A tryptophan on a strand, joined by several phenylalanines and bordered by charged residues, marks this site on the target, a DUF6527 family protein from Acinetobacter. The binder is a nanobody, numbered sequentially along its chain rather than by an antibody scheme. Every complex here is a computer model, so structures and binding outcomes alike are predictions, not measurements.

Target sequence: MKVQDFDGWYEHKCPGCNELHFIAVDEPFENGQQWTFNRDVNKPTFSPSINIVGKCHYFIKDGFIQYCSDSKHELAGQTIELPDMG

Starting binder: QVQLQESGGGLVQAGGSLRLSCAASGRFSSSMGMGWFRQAPGKEREFVATISGDGGSTYYTDSVKGRFTISRDNAKNTVYLQMNSLKPDDTAVYYCAALPNGSDGPVEPSDVNYWGQGTQVTVSS

Here is the predicted structure of the unmutated complex.
């Protein structure tokens, strides 16, 4: 699976940041941020984009991570397949 | 929901030291970033320091570099701020912050996902 449930959030590996990222789906973050999810842990799609300001900006569509060019790492502007969680 | 509880604030003379703690609980993981902000009377809340979930990356605002150290104990889901060589200008309420996706630099308060309740630090001259 490419995403894993974390108590109403979903976590995924980010190859660009070399860490896990969390997406609020069933429970929003306190600041109101929340995403929709197609519920496919093998070909996940989240909407809208995930924007970690000043760090990483991307879309996840059909199991691929599409980095926006303003991401602050070497994968900026590239699209790659999401790695499996393990 | 993430819950954050600060402790360790107090009154200290200029040149002294304090260590702040912030325990995280609830929907929290040791992979998540944490940080410290402060708000002096009559001023806006400002960034102090962040630490990544793996503890490998730290960032500090310029006015505290060399004096303050952020660290974490992932077994306890706790972040620390060691404050040395304190100055009267460091007087503020210090807030713990949770950043589930971390930060690679200064953080605006509007980008913080979760806040603690704050702990008062008062540095007398």
């Amino acid at each position: 699976m490419k995403v894993q449930d974390f108590d109403g959030w979903y976590e995924h590996k980010c190859p660009g940041c070399n860490e896990l990222h969390f997406i609020a789906v069933d429970e929003p973050f306190e600041n109101g941020q929340q995403w929709t999810f197609n519920r496919d842990v093998n070909k996940p799609t989240f909407s809208p984009s995930i924007n970690i300001v000043g760090k990483c900006h991307y879309f996840i569509k059909d199991g691929f991570i599409q980095y926006c060019s303003d991401s602050k790492h070497e994968l900026a502007g590239q699209t790659i397949e999401l790695p499996d969680m393990g | 929901q993430v819950q954050l509880q600060e402790s360790g604030g107090g009154l200290v003379q200029a040149g002294g030291s304090l260590r702040l703690s912030c325990a995280a609980s609830g929907r929290f993981s040791s992979s998540m970033g944490m940080g410290w902000f402060r708000q002096a009377p009559g001023k806006e809340r400002e960034f102090v320091a962040t630490i990544s979930g793996d503890g490998g990356s730290t960032y500090y605002t310029d006015s505290v570099k060399g004096r303050f150290t952020i660290s974490r104990d992932n077994a306890k889901n706790t972040v620390y701020l060691q404050m040395n060589s304190l100055k009267p200008d460091d007087t503020a309420v210090y807030y713990c912050a949770a950043l589930p996706n971390g930060s690679d630099g200064p953080v605006e308060p509007s980008d913080v996902n979760y806040w603690g309740q704050g702990t008062q630090v008062t540095v007398s001259s």

The binder's CDR1 and CDR3 loops lie across the target's Phe6, Trp9, Phe22 and Phe29. All edits are to the binder. Each mutant is made from and compared with the reference, the best design so far, which begins as the starting binder.

Problem: Is predicted binding better after editing Tyr114 to Trp, or not?

Solution: Not. It's worse. In CDR3, Tyr114 packs against the target's Trp9, Phe29 and Glu30 and hydrogen bonds to the Glu30 backbone. The mutant cannot be placed confidently. Tryptophan is bulkier and lacks the hydroxyl, and either difference could matter.

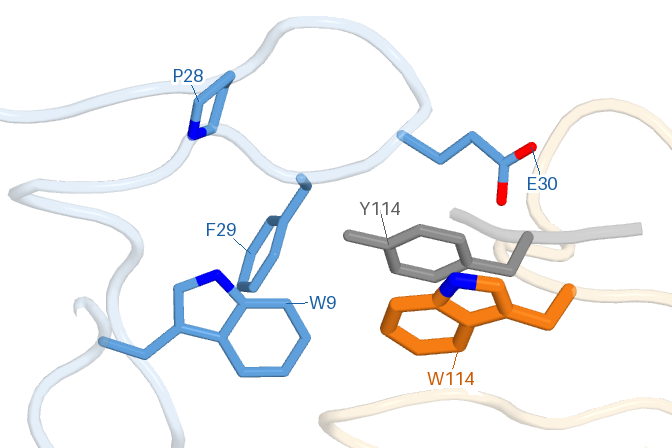
Tyr114 to Trp near Trp9, Phe29 and Glu30, with the old side chain gray, the new orange and target residues blue. Here and below, any dashes link polar atoms that lie close in one sampled model; some don't hold up in repeat predictions, and the text doesn't count them.

Problem: Is the Met32 to Trp mutant a predicted upgrade or downgrade?

Solution: A large downgrade. Met32, in CDR1, nestles among the target's Phe6, Trp9 and Phe22. With tryptophan, no reliable pose emerges. Its double ring suits aromatic neighbours chemically but may be too large for the space.

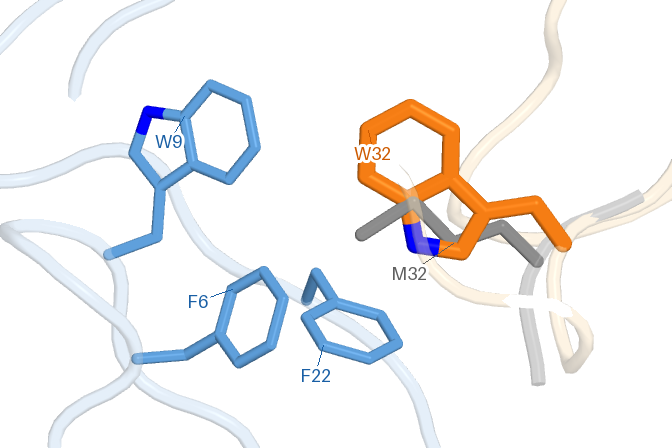
Met32 to Trp beside the target's Phe6, Trp9 and Phe22.

Problem: Is the Ser103 to Gly mutant predicted to hold onto the target as well as before?

Solution: Yes, and even better. Ser103, in CDR3, only grazes the target's Lys55, and glycine makes no lasting contact. However, the binder's Asp104 gains a salt bridge to Lys55, though it also nears the like-charged target Glu19. Glycine's flexibility may let the loop settle differently. This mutant becomes the reference.

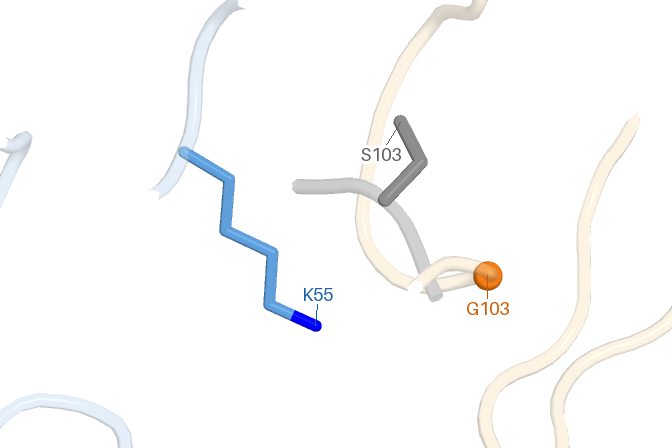
Ser103 to Gly near the target's Lys55.

Problem: Assume Gly102 to Leu, Pro106 to Arg and Val107 to Ile are introduced. Is binding predicted to drop?

Solution: No, it's predicted to rise. Gly102 hardly reaches the target's Lys55, whereas Leu102 hydrogen bonds to it through its backbone, as the binder's Asn101 did before. Positions 106 and 107 still make no steady contact. The binder's Asp104 stops packing on Lys55 and leaves the target's Glu19, while Ser29 and Ser31 gain packing on the target's Phe22, and Ser31 on Leu20 too. No single edit can be credited, and all three enter the reference.

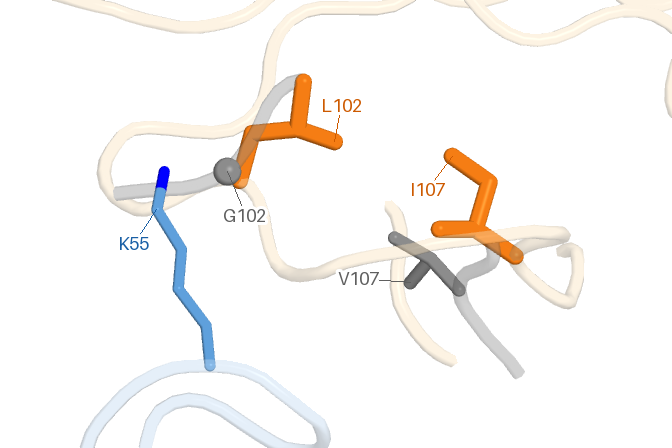
Gly102 to Leu and Val107 to Ile, with the target's Lys55.

Problem: Is predicted binding better after Phe28 to Tyr and Gly103 to Trp, or not?

Solution: Not. It's far worse. Phe28, in CDR1, skims the target's Phe6, and Gly103 skims Ile52, Val53 and Lys55. The mutant's placement is uncertain. Tryptophan may crowd the CDR3 loop, but the edits cannot be separated.

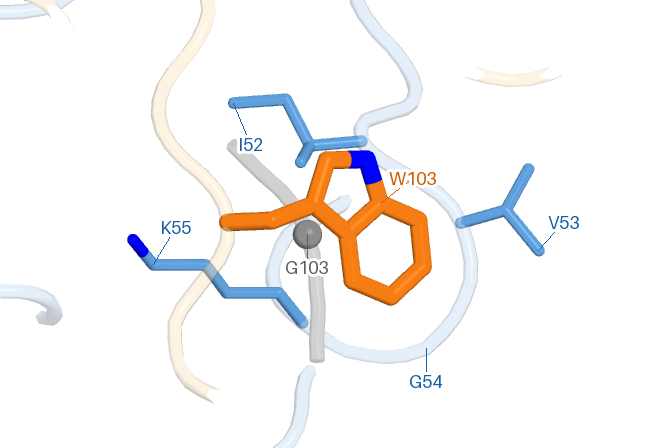
Gly103 to Trp beside the target's Ile52, Val53, Gly54 and Lys55.

Problem: Is Ser31 to Asn with Leu102 to Gln a predicted upgrade or downgrade?

Solution: A large downgrade, with no dependable pose. Ser31 sits against the target's Leu20 and Phe22, where a larger polar group may fit poorly. Glutamine could in principle keep Leu102's backbone bond to the target's Lys55, so that contact offers no explanation.

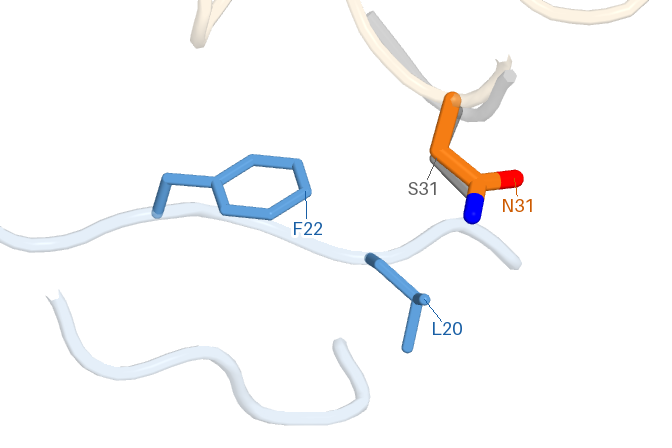
Ser31 to Asn against the target's Leu20 and Phe22.

Problem: With Arg27 to Gly, Ser31 to Ile and Tyr114 to Leu, does the modelled binder hold on as well as before?

Solution: No, much less well, and its position is unclear. Arg27, in CDR1, packs on the target's Phe6, Asp7 and Trp9, hydrogen bonds to the Asp7 backbone and forms a salt bridge with Glu27. Glycine has no side chain to do this. The other edits also disturb contacts, Ser31's with the target's Leu20 and Phe22 and Tyr114's with Trp9.

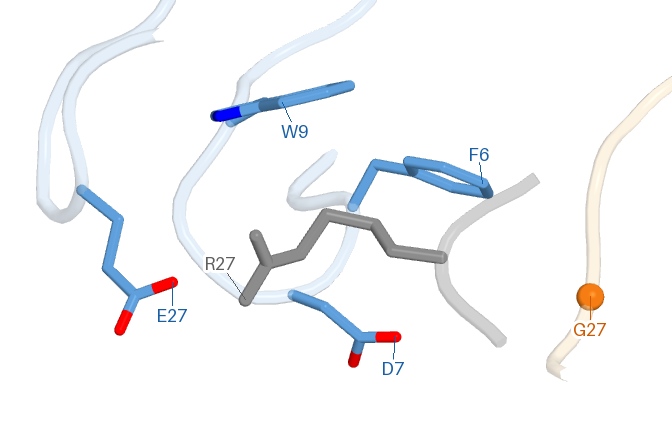
Arg27 to Gly, laid onto the reference pose, near the target's Phe6, Asp7, Trp9 and Glu27.

Problem: Assume Arg27 to Trp and Met32 to Val are introduced. Is binding predicted to drop?

Solution: Yes, sharply, and no convincing complex forms. Tryptophan cannot replace arginine's charge beside the target's Asp7 and Glu27, and short, branched valine may underfill the space among Phe6, Trp9 and Phe22. Either could be responsible.

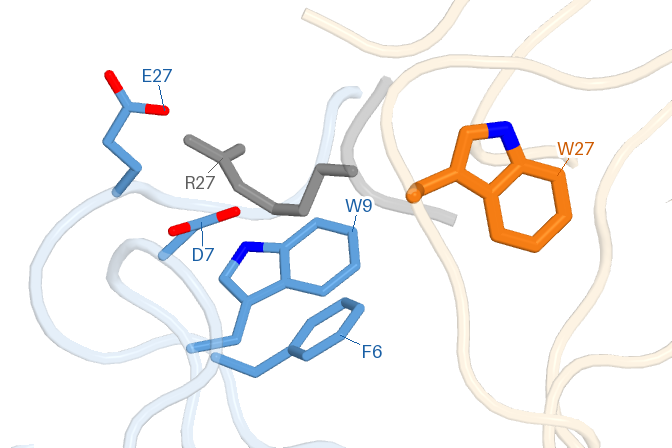
Arg27 to Trp, laid onto the reference pose, near the target's Phe6, Asp7, Trp9 and Glu27.

Problem: Is predicted binding better after Ser31 to Phe, Asn101 to Trp and Tyr114 to Phe, or not?

Solution: Not. It's far worse, and the pose is unresolved. Asn101, in CDR3, packs on the target's His21, Phe22 and Ile52 and hydrogen bonds to the Phe22 backbone. Large rings at both 31 and 101 may crowd Phe22, while Tyr114, against the target's Trp9, loses only a hydroxyl.

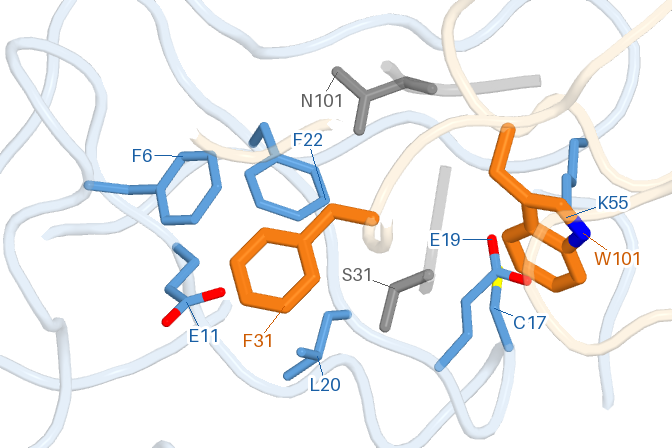
Asn101 to Trp and Ser31 to Phe, laid onto the reference pose, near the target's Glu19, Leu20, Phe22 and Lys55.

Problem: Is the Asn101 to Met mutant a predicted upgrade or downgrade?

Solution: A large downgrade. Methionine keeps the target's Ile52 but trades His21 and Phe22 for Phe29 and Trp35, losing the hydrogen bond to the Phe22 backbone. A new salt bridge from the binder's Arg27 to the target's Asp7 does not compensate. Asparagine's small amide seems to anchor the loop.

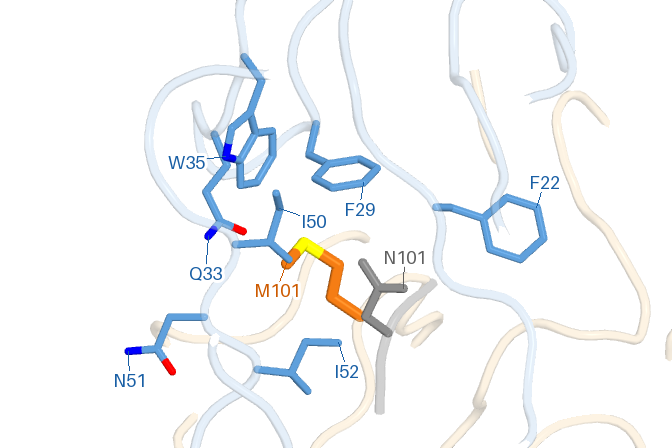
Asn101 to Met among the target's Phe22, Phe29, Trp35 and Ile52.

Problem: With Met32 to Phe, Leu102 to Gly and Gly103 to Ser, does the modelled binder hold on as well as before?

Solution: No, less well. Phe32 keeps methionine's target partners, Phe6, Trp9 and Phe22. The backbone bond to the target's Lys55 passes from position 102 back to Asn101, Ser103 only brushes Lys55, and Tyr114 regains the target's Phe29. Undoing two earlier CDR3 edits may be the cost, but Phe32's own effect is unknown.

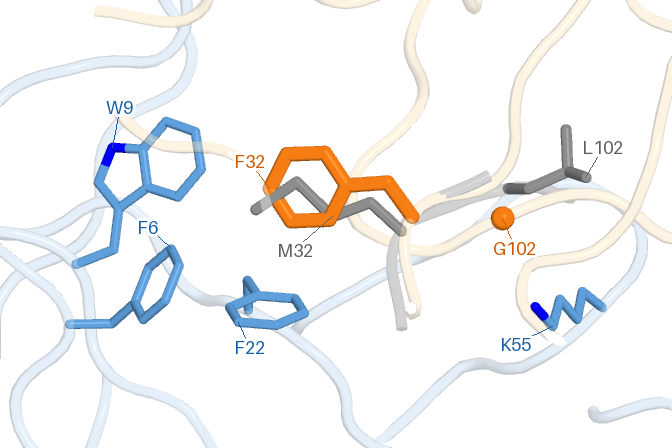
Met32 to Phe and Leu102 to Gly, with the target's Phe6, Trp9, Phe22 and Lys55.

Problem: Assume Phe28 to Gln, Leu102 to Pro and Tyr114 to Phe are introduced. Is binding predicted to drop?

Solution: Yes, steeply. Phe114 still packs on the target's Trp9, but Gln28 loses a faint contact with Phe6, and proline, lacking a backbone NH, makes no bond to Lys55. The binder's Ser31 also loses the target's Leu20, and Met32 loses Phe6, suggesting that both loops are disturbed.

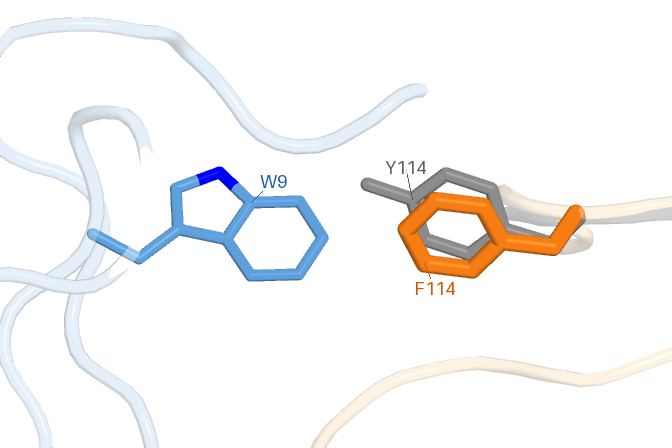
Tyr114 to Phe beside the target's Trp9, with the old binder laid onto the new pose.

Problem: Is predicted binding better after Pro100 to Asp, or not?

Solution: Not. It's far worse, without a trustworthy pose. Pro100, in CDR3, rests on the target's Trp9, Phe22 and Phe29. Aspartate probably brings an unpaired charge among these rings and removes proline's stiffening of the loop.

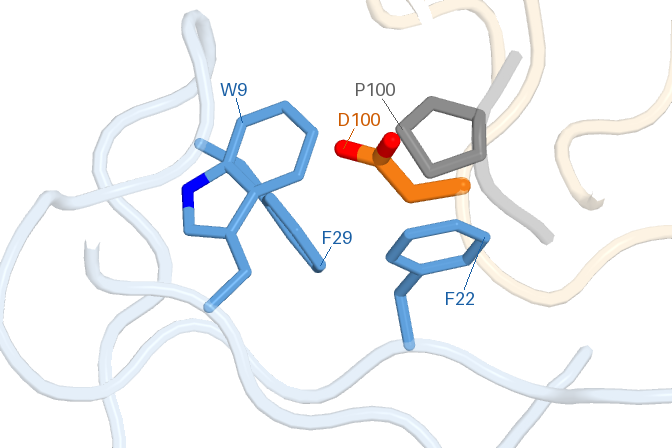
Pro100 to Asp among the target's Trp9, Phe22 and Phe29.

Problem: Is the mutant with Gly103 to Tyr, Asp104 to Ser and Tyr114 to Val a predicted upgrade or downgrade?

Solution: A large downgrade, with placement in doubt. Tyrosine adds bulk near the target's Ile52, Val53 and Lys55, serine shortens the residue touching Gly54, and valine removes a ring from beside Trp9. Any of these could contribute.

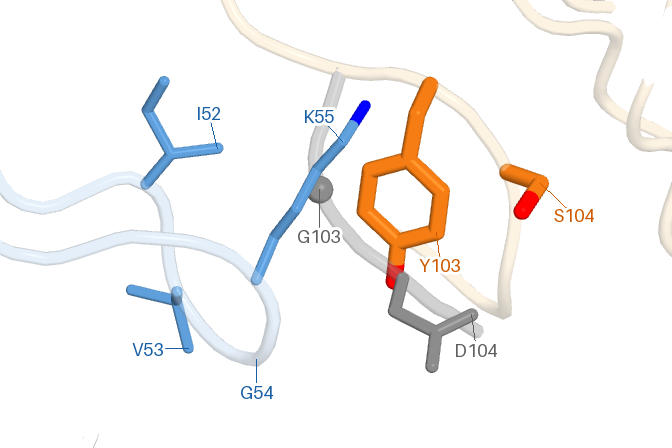
Gly103 to Tyr and Asp104 to Ser, laid onto the reference pose, beside the target's Ile52 through Lys55.

Problem: Is the Arg27 to Leu mutant predicted to hold on as well as before?

Solution: No, far less well, and no clear pose appears. Leucine could pack on the target's Phe6 and Trp9, but its side chain cannot bond to the Asp7 backbone or pair with Glu27. This lone edit suggests arginine's long reach and charged tip matter.

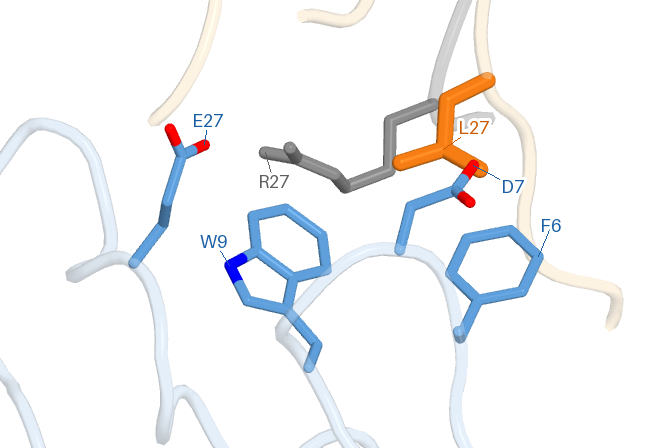
Arg27 to Leu, laid onto the reference pose, near the target's Phe6, Asp7, Trp9 and Glu27.

Problem: Assume Arg27 to Tyr, Gly103 to Thr and Asp104 to Asn are introduced. Is binding predicted to drop?

Solution: Yes, greatly, leaving the pose uncertain. Tyrosine forfeits the salt bridge to the target's Glu27, threonine restricts a flexible point in CDR3, and asparagine removes the charge beside the target's Gly54. Their shares are unknown.

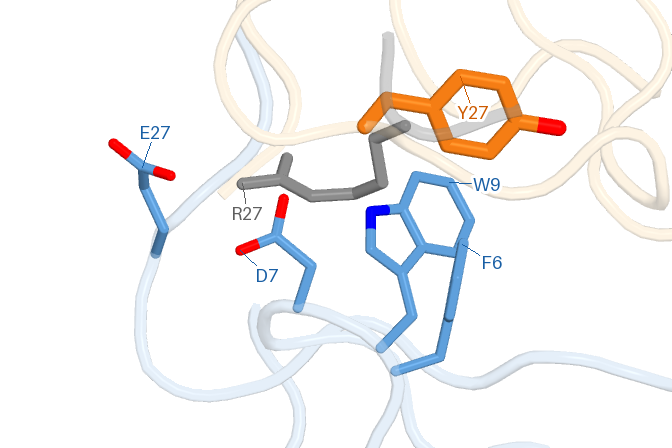
Arg27 to Tyr near the target's Phe6, Asp7, Trp9 and Glu27.

Problem: Is predicted binding better after Met32 to Phe and Gly53 to Ser, or not?

Solution: Better, yes, by a wide margin. Phe32 packs on the target's Phe6, Trp9 and Phe22, plausibly filling the space more snugly than methionine. In CDR2, Gly53 makes no steady contact, but Ser53 hydrogen bonds to the target's Glu19. The binder's Asn101 loses the target's His21. Neither edit is tested alone, and both enter the reference.

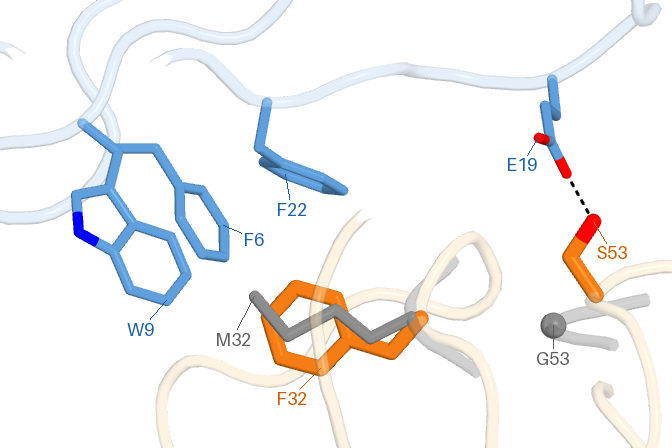
Met32 to Phe and Gly53 to Ser, with the target's Phe6, Trp9, Glu19 and Phe22.

Problem: Is Phe32 to Lys with Ser53 to His a predicted upgrade or downgrade?

Solution: A large downgrade, with no settled pose. Lysine would put a charge among the target's Phe6, Trp9 and Phe22, and histidine may be too large to reproduce serine's bond to Glu19.

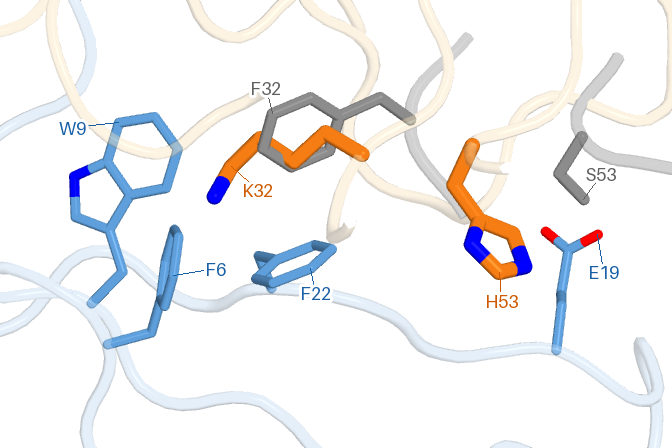
Phe32 to Lys and Ser53 to His, with the target's Phe6, Trp9, Glu19 and Phe22.

The best design overall carries Phe32, Ser53, Leu102, Gly103, Arg106 and Ile107. Its interface is modelled confidently, and it is predicted to bind far better than the start.

Final binder: QVQLQESGGGLVQAGGSLRLSCAASGRFSSSFGMGWFRQAPGKEREFVATISSDGGSTYYTDSVKGRFTISRDNAKNTVYLQMNSLKPDDTAVYYCAALPNLGDGRIEPSDVNYWGQGTQVTVSS

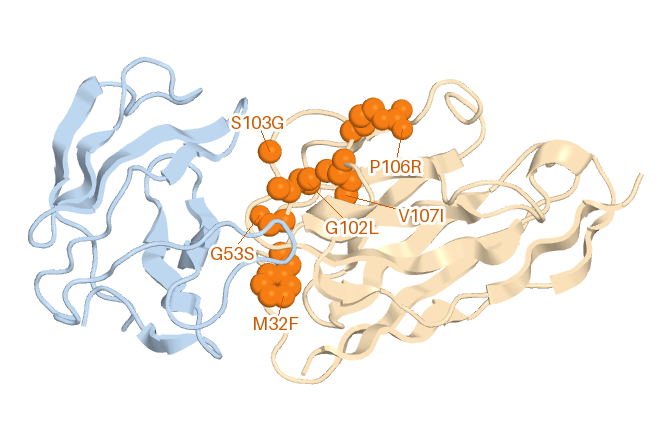
The final complex, target pale blue and binder pale orange, with side chains that differ from the start as orange spheres.

The predictions favor covering the target's Phe6, Trp9 and Phe22 with fitted nonpolar side chains: phenylalanine at binder position 32 and proline at 100, with Tyr114 alongside Trp9. Around that core they favor polar anchors. Arg27 finally packs on the target's Phe6 and Asp7 and bonds to the Asp5 backbone. Small Ser31 and Asn101 bond to the target's Leu20 and Phe22 backbones, and Ser53 bonds to Glu19. In CDR3, they favor flexible Gly103 between Leu102 and Asp104, whose backbones bond to the target's Lys55 and Val53.

They disfavor tryptophan at 32 or 114, charge in the aromatic core, and replacing Arg27 or Asn101. Bulk at 31 or 103 and proline at 102 also look unfavorable, though that evidence comes only from combined edits.